# Reading a nanobody interface on a DUF4258 protein

The target is a DUF4258 domain-containing protein from Actinomycetota, and the sequence shown may be one domain of it. Its binding site combines strands bearing nonpolar side chains and arginines with neighbouring loops and helices.

Target sequence: MTADYNFTVAGLRRVLSRDLSPAAVWQVLGSDRRVIRRADPYVLVIGISDTGDYLAVLVQPAGEDDGEDLGWDVVDARPLDEQEREAFNKITGRTP

Starting nanobody: EVQLVESGGGLVQAGGSLRLSCVASGIDLSISPMAWYRQPPGNERDWVATIFDDITSSADSVKGRFTVSRDNAKNTLYLQMNSLEPEDTATYYCWDILFRIWGQGTLVTVSS

Residues are numbered sequentially along each chain, not by an antibody scheme. All structures and effects described here are computational predictions for the binding interface, not measurements. Each variant is built on, and compared with, the current lead, which is initially the starting nanobody.

## P33D

What does an aspartate do at this CDR1 position? P33D is predicted to be deleterious. The proline rests against target L44, whereas the variant cannot be placed with confidence. A charge may be a poor partner for that leucine.

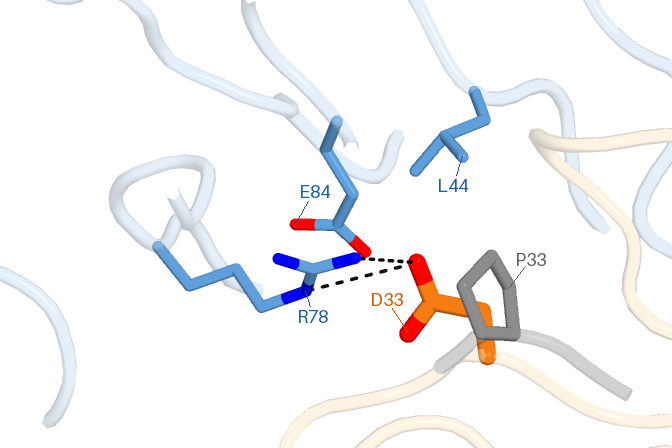
P33D near target L44, R78 and E84, with the old side chain gray, the new one orange and target residues blue. In every panel, a dashed line is a polar contact in that particular model; the description keeps to bonds found in a majority of the models.

## I31V and P33V

How do two valines fare in CDR1? Together, I31V and P33V are predicted to be strongly deleterious. In the lead, I31 leans on target R78 and hydrogen-bonds to it through the backbone, while P33 meets target L44. The variant has no reliable pose, and neither substitution can be singled out.

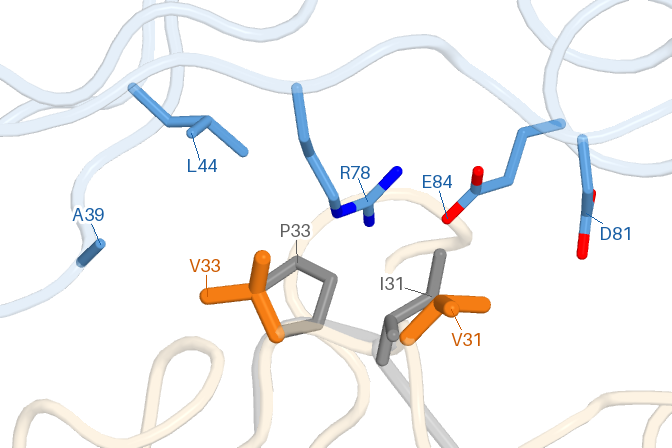
I31V and P33V with target A39, L44, R78, D81 and E84.

## I31W and D54Q

What follows from a larger CDR1 residue and one charge fewer in CDR2? The predicted effect of I31W with D54Q is neutral. W31 keeps the backbone bond to target R78 but not the packing. Q54 gives up a salt bridge to target R14 and also removes a negative charge near target D76, so loss and relief may offset each other.

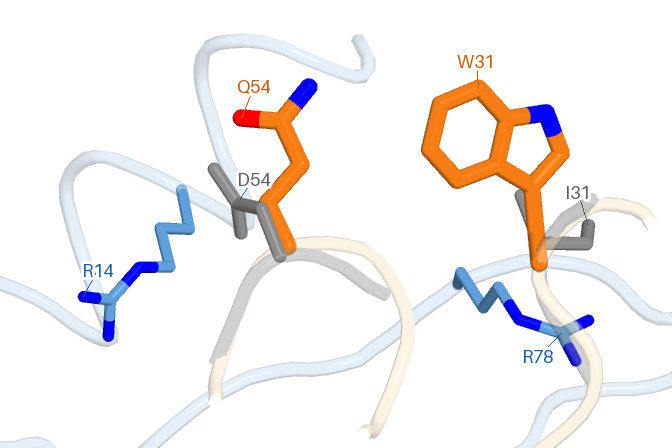
I31W and D54Q with target R14 and R78.

## S57A

Does this CDR2 serine need its hydroxyl? S57A is predicted to make little difference. Serine touches target P41 and Y42, while alanine reaches only P41. Binder D28 also loses its backbone bond to target Q83, apparently at little cost.

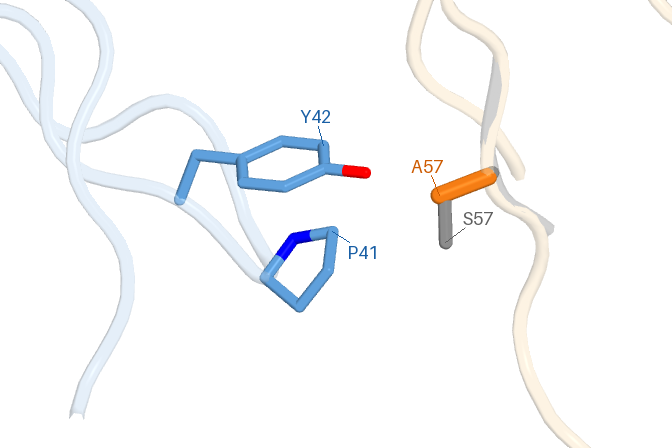
S57A beside target P41 and Y42.

## I55V

What is one carbon worth in CDR2? I55V is predicted to be highly deleterious. The isoleucine nestles against target R14, Y42 and D76, and with valine no dependable pose emerges. Its extra reach may be needed to fill that space.

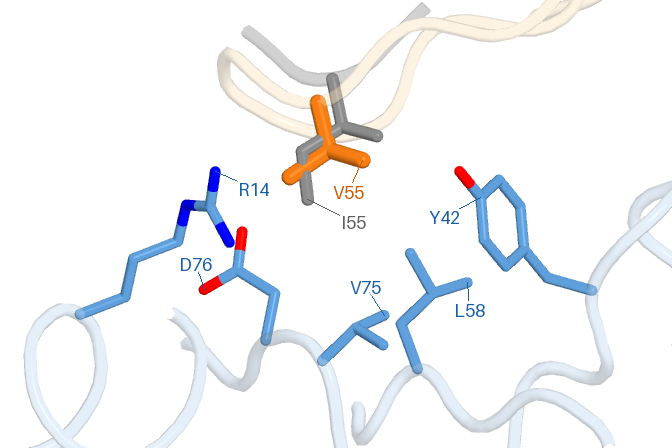
I55V among target R14, Y42, L58, V75 and D76.

## G26Y

What happens when a CDR1 glycine gains a ring? G26Y comes out as neutral in the prediction. Both residues hydrogen-bond to target Q83 through the backbone, which needs no particular side chain. The ring adds no contact, and binder D28 loses its bond to Q83.

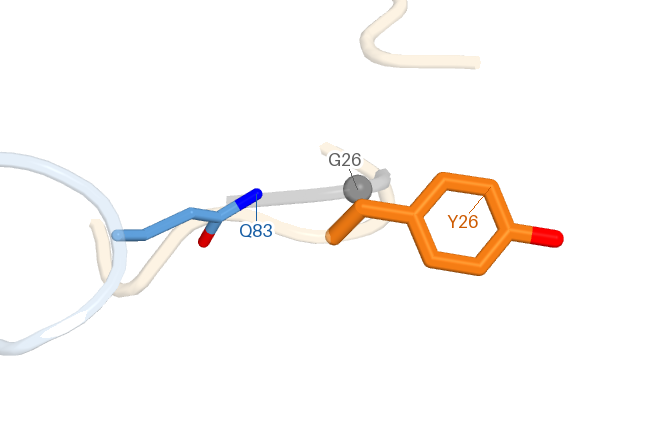
G26Y beside target Q83.

## T50S and D53E

How do two conservative CDR2 substitutions fare? A large deleterious effect is predicted for T50S with D53E. T50 hydrogen-bonds to the backbone of target D40, and D53 forms a salt bridge with target R18. Although the hydroxyl and charge survive, the variant's placement is uncertain, suggesting that shape or length matters at one or both positions.

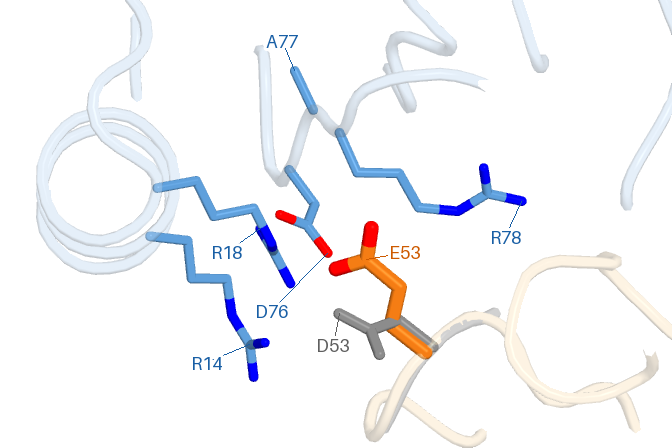
D53E, laid onto the earlier design's pose, with target R14, R18, D76, A77 and R78.

## I31L and L98F

What about an isomer in CDR1 and an aromatic ring in CDR3? I31L with L98F is predicted to be beneficial. L31 preserves the contacts with target R78. F98 keeps leucine's backbone bond to target R37 and its packing against I46 and E84, and extends to L80 and A87.

Wider nonpolar coverage plausibly explains the gain, despite the loss of binder D28's bond to target Q83, but neither substitution is tested alone. Both enter the current lead.

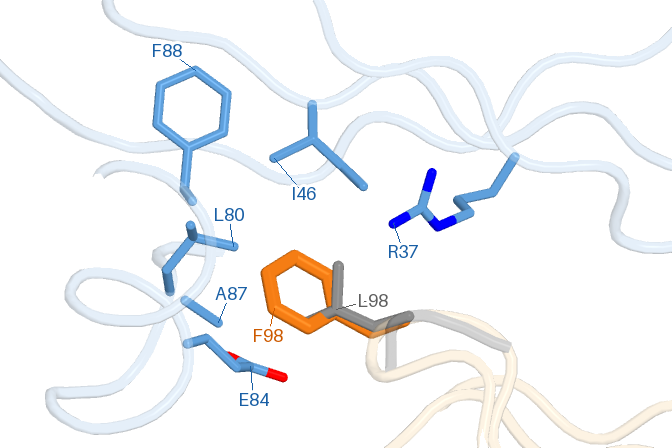
L98F among target R37, I46, L80, E84, A87 and F88.

## D54I and R100Y

What comes of removing a charge from both CDR2 and CDR3? D54I with R100Y is predicted to be deleterious. I54 forfeits the salt bridge to target R14, while Y100 still lies against target R37, without arginine's like charge. Any relief may be outweighed nearby, where binder I97 loses a backbone bond to target R37 and binder F98 leaves target A87.

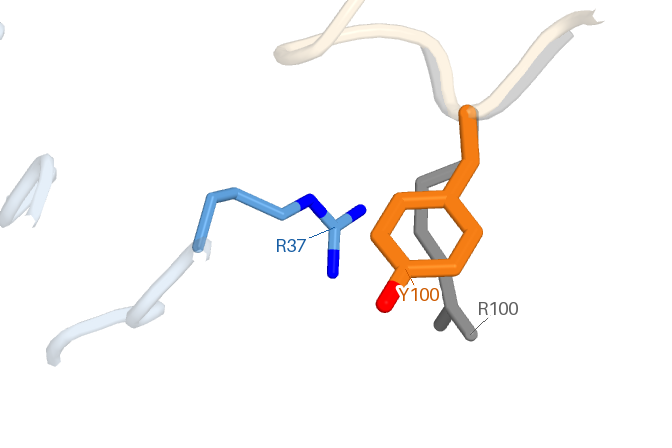
R100Y beside target R37.

## I97Q

How does a polar residue fare at this CDR3 position? The prediction for I97Q is strongly deleterious. Isoleucine packs against target R37 and A39 and bonds to R37 through its backbone. Glutamine yields no trustworthy pose, perhaps because a flexible amide fits poorly where a branched hydrocarbon sits.

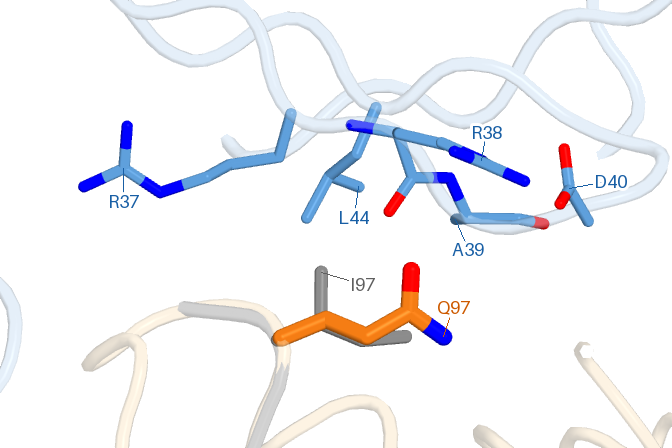
I97Q, laid onto the earlier design's pose, with target R37, R38, A39, D40 and L44.

## D28N

What if a CDR1 acid becomes an amide? D28N is predicted to be beneficial, and it joins the current lead. The aspartate only grazes target Q83 and the asparagine makes no stable contact, so direct contacts do not explain the gain. Removing a negative charge may help, since D28 lies near target D81 in the starting design.

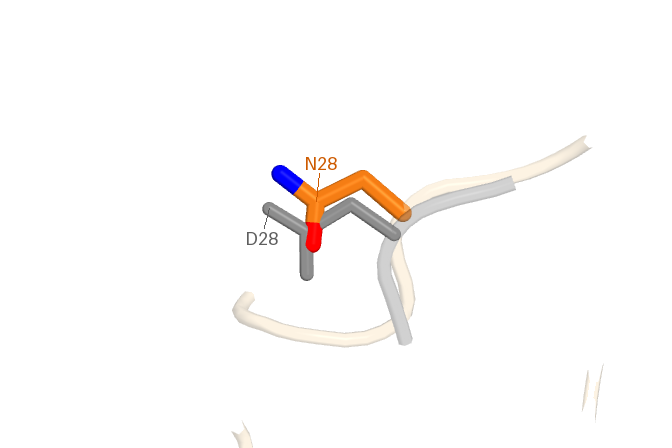
D28N, with no target residue close enough to be drawn.

## P33D with L31, F98 and N28 in place

How does aspartate 33 behave in this background? P33D is predicted to be deleterious here. It trades packing on target L44 for a salt bridge with target R78. Binder S57 gains contact with target Y42, but binder I55 loses it, L31 stops packing on target R78, and I97 loses its bond to target R37. The new ion pair seems not to repay those disturbances.

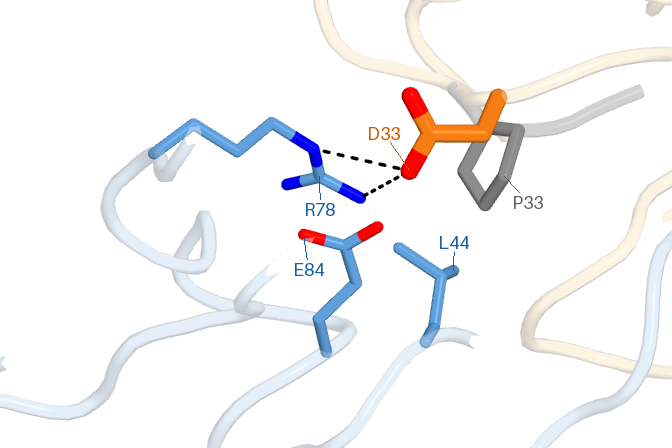
P33D with target L44, R78 and E84.

## I55W and F98E

What do added bulk in CDR2 and an acid in CDR3 bring? The pair I55W and F98E is predicted to be severely deleterious, with no credible pose. Tryptophan may crowd the space by target R14, Y42 and D76, while glutamate would put a charge against target I46, L80 and the acidic E84. Either could be responsible.

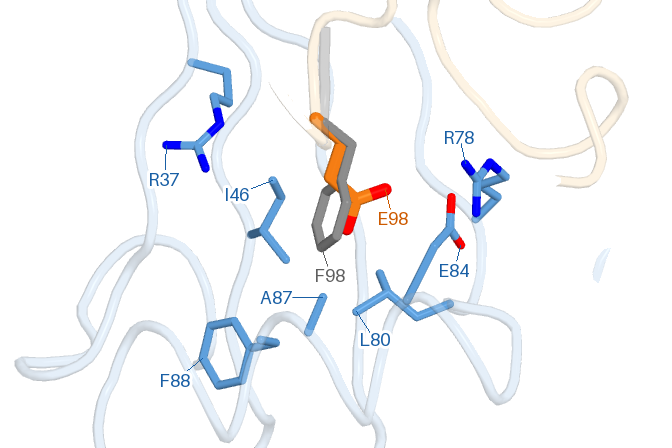
F98E, laid onto the earlier design's pose, with target R37, I46, R78, L80, E84, A87 and F88.

## I27L

Does branching matter at this CDR1 position? I27L is predicted to be neutral. Both isomers merely brush target Q83, leaving little to gain or lose. Binder S57 picks up contact with target Y42 without evident benefit.

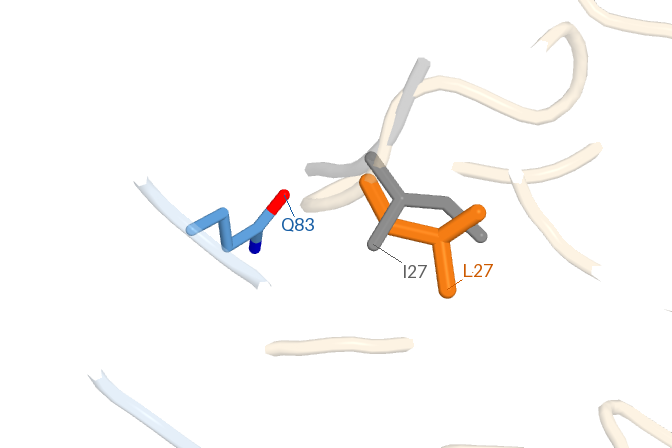
I27L near target Q83.

## S32T and F98M

How do threonine in CDR1 and methionine in CDR3 fare? S32T with F98M is predicted to have a large deleterious effect. Position 32 stays in marginal contact with target R78 and E84. M98 retains target I46 and E84 but loses L80 and A87, and binder residues 97 and 98 both lose their backbone bonds to target R37. This weakened CDR3 contact is the likelier cause, despite a new hydrogen bond from binder Y37 to target D40.

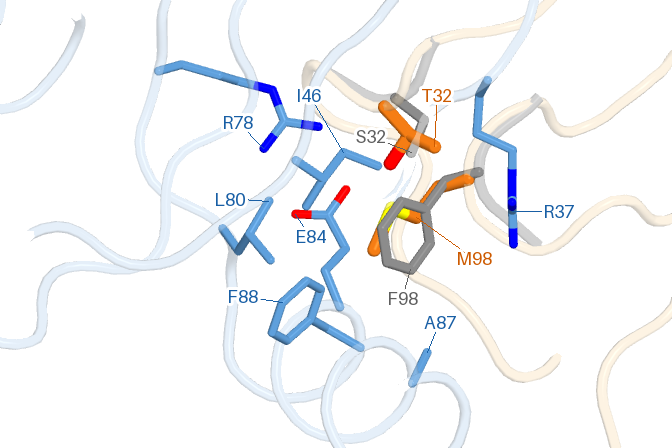
F98M and S32T with target R37, I46, R78, L80, E84, A87 and F88.

## D54L and F99L

What happens with new leucines in CDR2 and CDR3? The predicted result of D54L with F99L is neutral. L54 drops the salt bridge to target R14. Where F99 covers target Q83, E84 and A87, L99 scarcely reaches A87. Binder F98 gains contact with target I91, which may compensate.

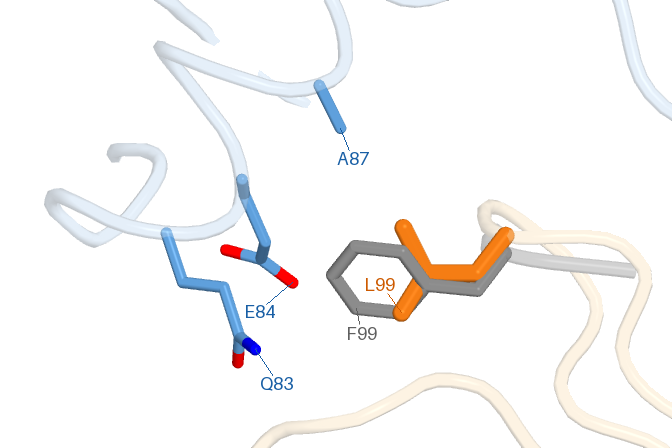
F99L with target Q83, E84 and A87.

## L29N and S57N

And asparagines in CDR1 and CDR2? L29N with S57N is predicted to be beneficial, and both are carried forward. Position 29 has no steady target contact before or after. S57 touches only target P41, whereas N57 also packs against Y42 and hydrogen-bonds to it.

Elsewhere, binder N28 gains a backbone bond to target Q83, F52 packs on target R78, and I55 reaches target V75. The amide at 57 offers the most direct explanation, though N29 could contribute through loop shape.

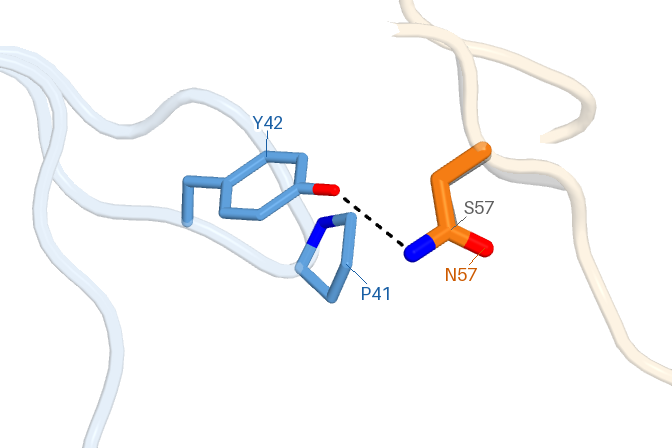
S57N beside target P41 and Y42.

## P33D and I97V

What does aspartate 33 do alongside a smaller CDR3 residue? P33D with I97V is predicted to be deleterious. D33 keeps contact with target L44 and pairs with R78, but sits near the like-charged E84. V97 holds target A39 while losing both packing and its backbone bond to R37. Binder S32 gains contact with target R78, but F52 loses target A56 and F99 loses target A87. Both substitutions may contribute.

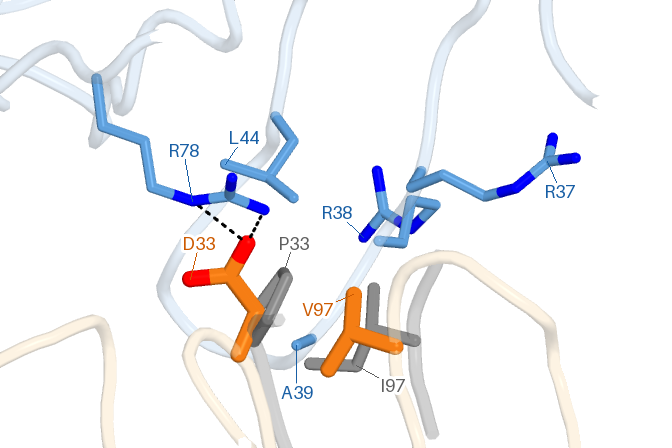
I97V and P33D with target R37, R38, A39, L44 and R78.

## P33D with N29 and N57 in place

What is the effect of this substitution alone in the current lead? P33D is predicted to be strongly deleterious. The pose shifts, and D33 pairs with target R37 instead of resting on L44. Binder G26 loses its bond to target Q83, and framework W47 loses its packing and hydrogen bond with target D40. The salt bridge appears to come at the expense of the wider fit.

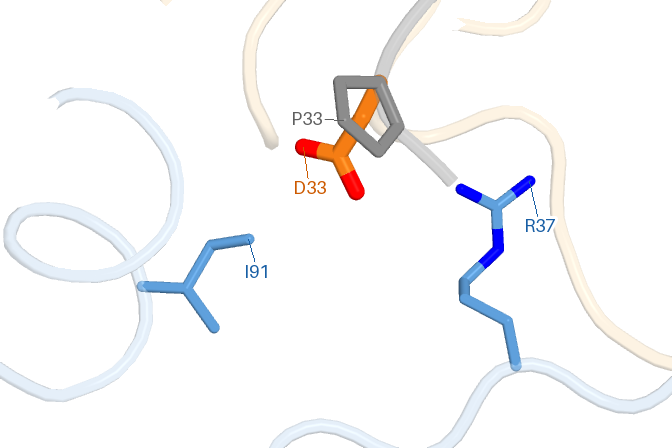
P33D, with the old binder laid onto the new pose, beside target R37 and I91.

## What this target wants

The best design carries D28N, L29N, I31L, S57N and L98F. It is predicted to be much better than the start, with moderate confidence in its modelled interface.

Final nanobody: EVQLVESGGGLVQAGGSLRLSCVASGINNSLSPMAWYRQPPGNERDWVATIFDDITNSADSVKGRFTVSRDNAKNTLYLQMNSLEPEDTATYYCWDIFFRIWGQGTLVTVSS

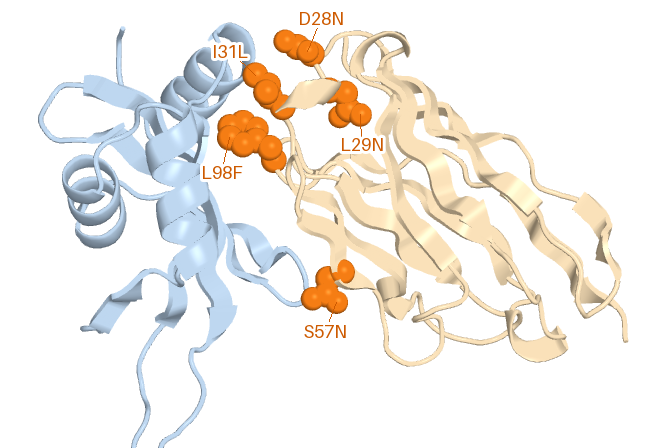
The final complex, with the target pale blue, the binder pale orange and side chains that differ from the start as orange spheres.

The predictions favor well-fitted nonpolar side chains at the centre: isoleucine at binder 55 against target R14, Y42 and V75, isoleucine at 97 against target R37 and A39, and phenylalanine at 98 across target I46, L80, E84 and A87. Proline at 33 suits target L44. Binder F52, over target L44, A56 and L58, and W47, against target D40 and P41, also carry the interface, though neither is varied.

Around this core, the predictions favor keeping T50 for the target's D40 backbone and D53 for its R18 and R78, with asparagine at 57 for target Y42 and asparagine rather than aspartate at 28. Binder positions 26, 27, 54 and 99 appear more tolerant.

They disfavor shortening I55, making 97 polar, replacing the ring at 98 and, most consistently, placing aspartate at 33. On this arginine-rich site, a new salt bridge is not predicted to make up for disturbed packing and lost backbone hydrogen bonds.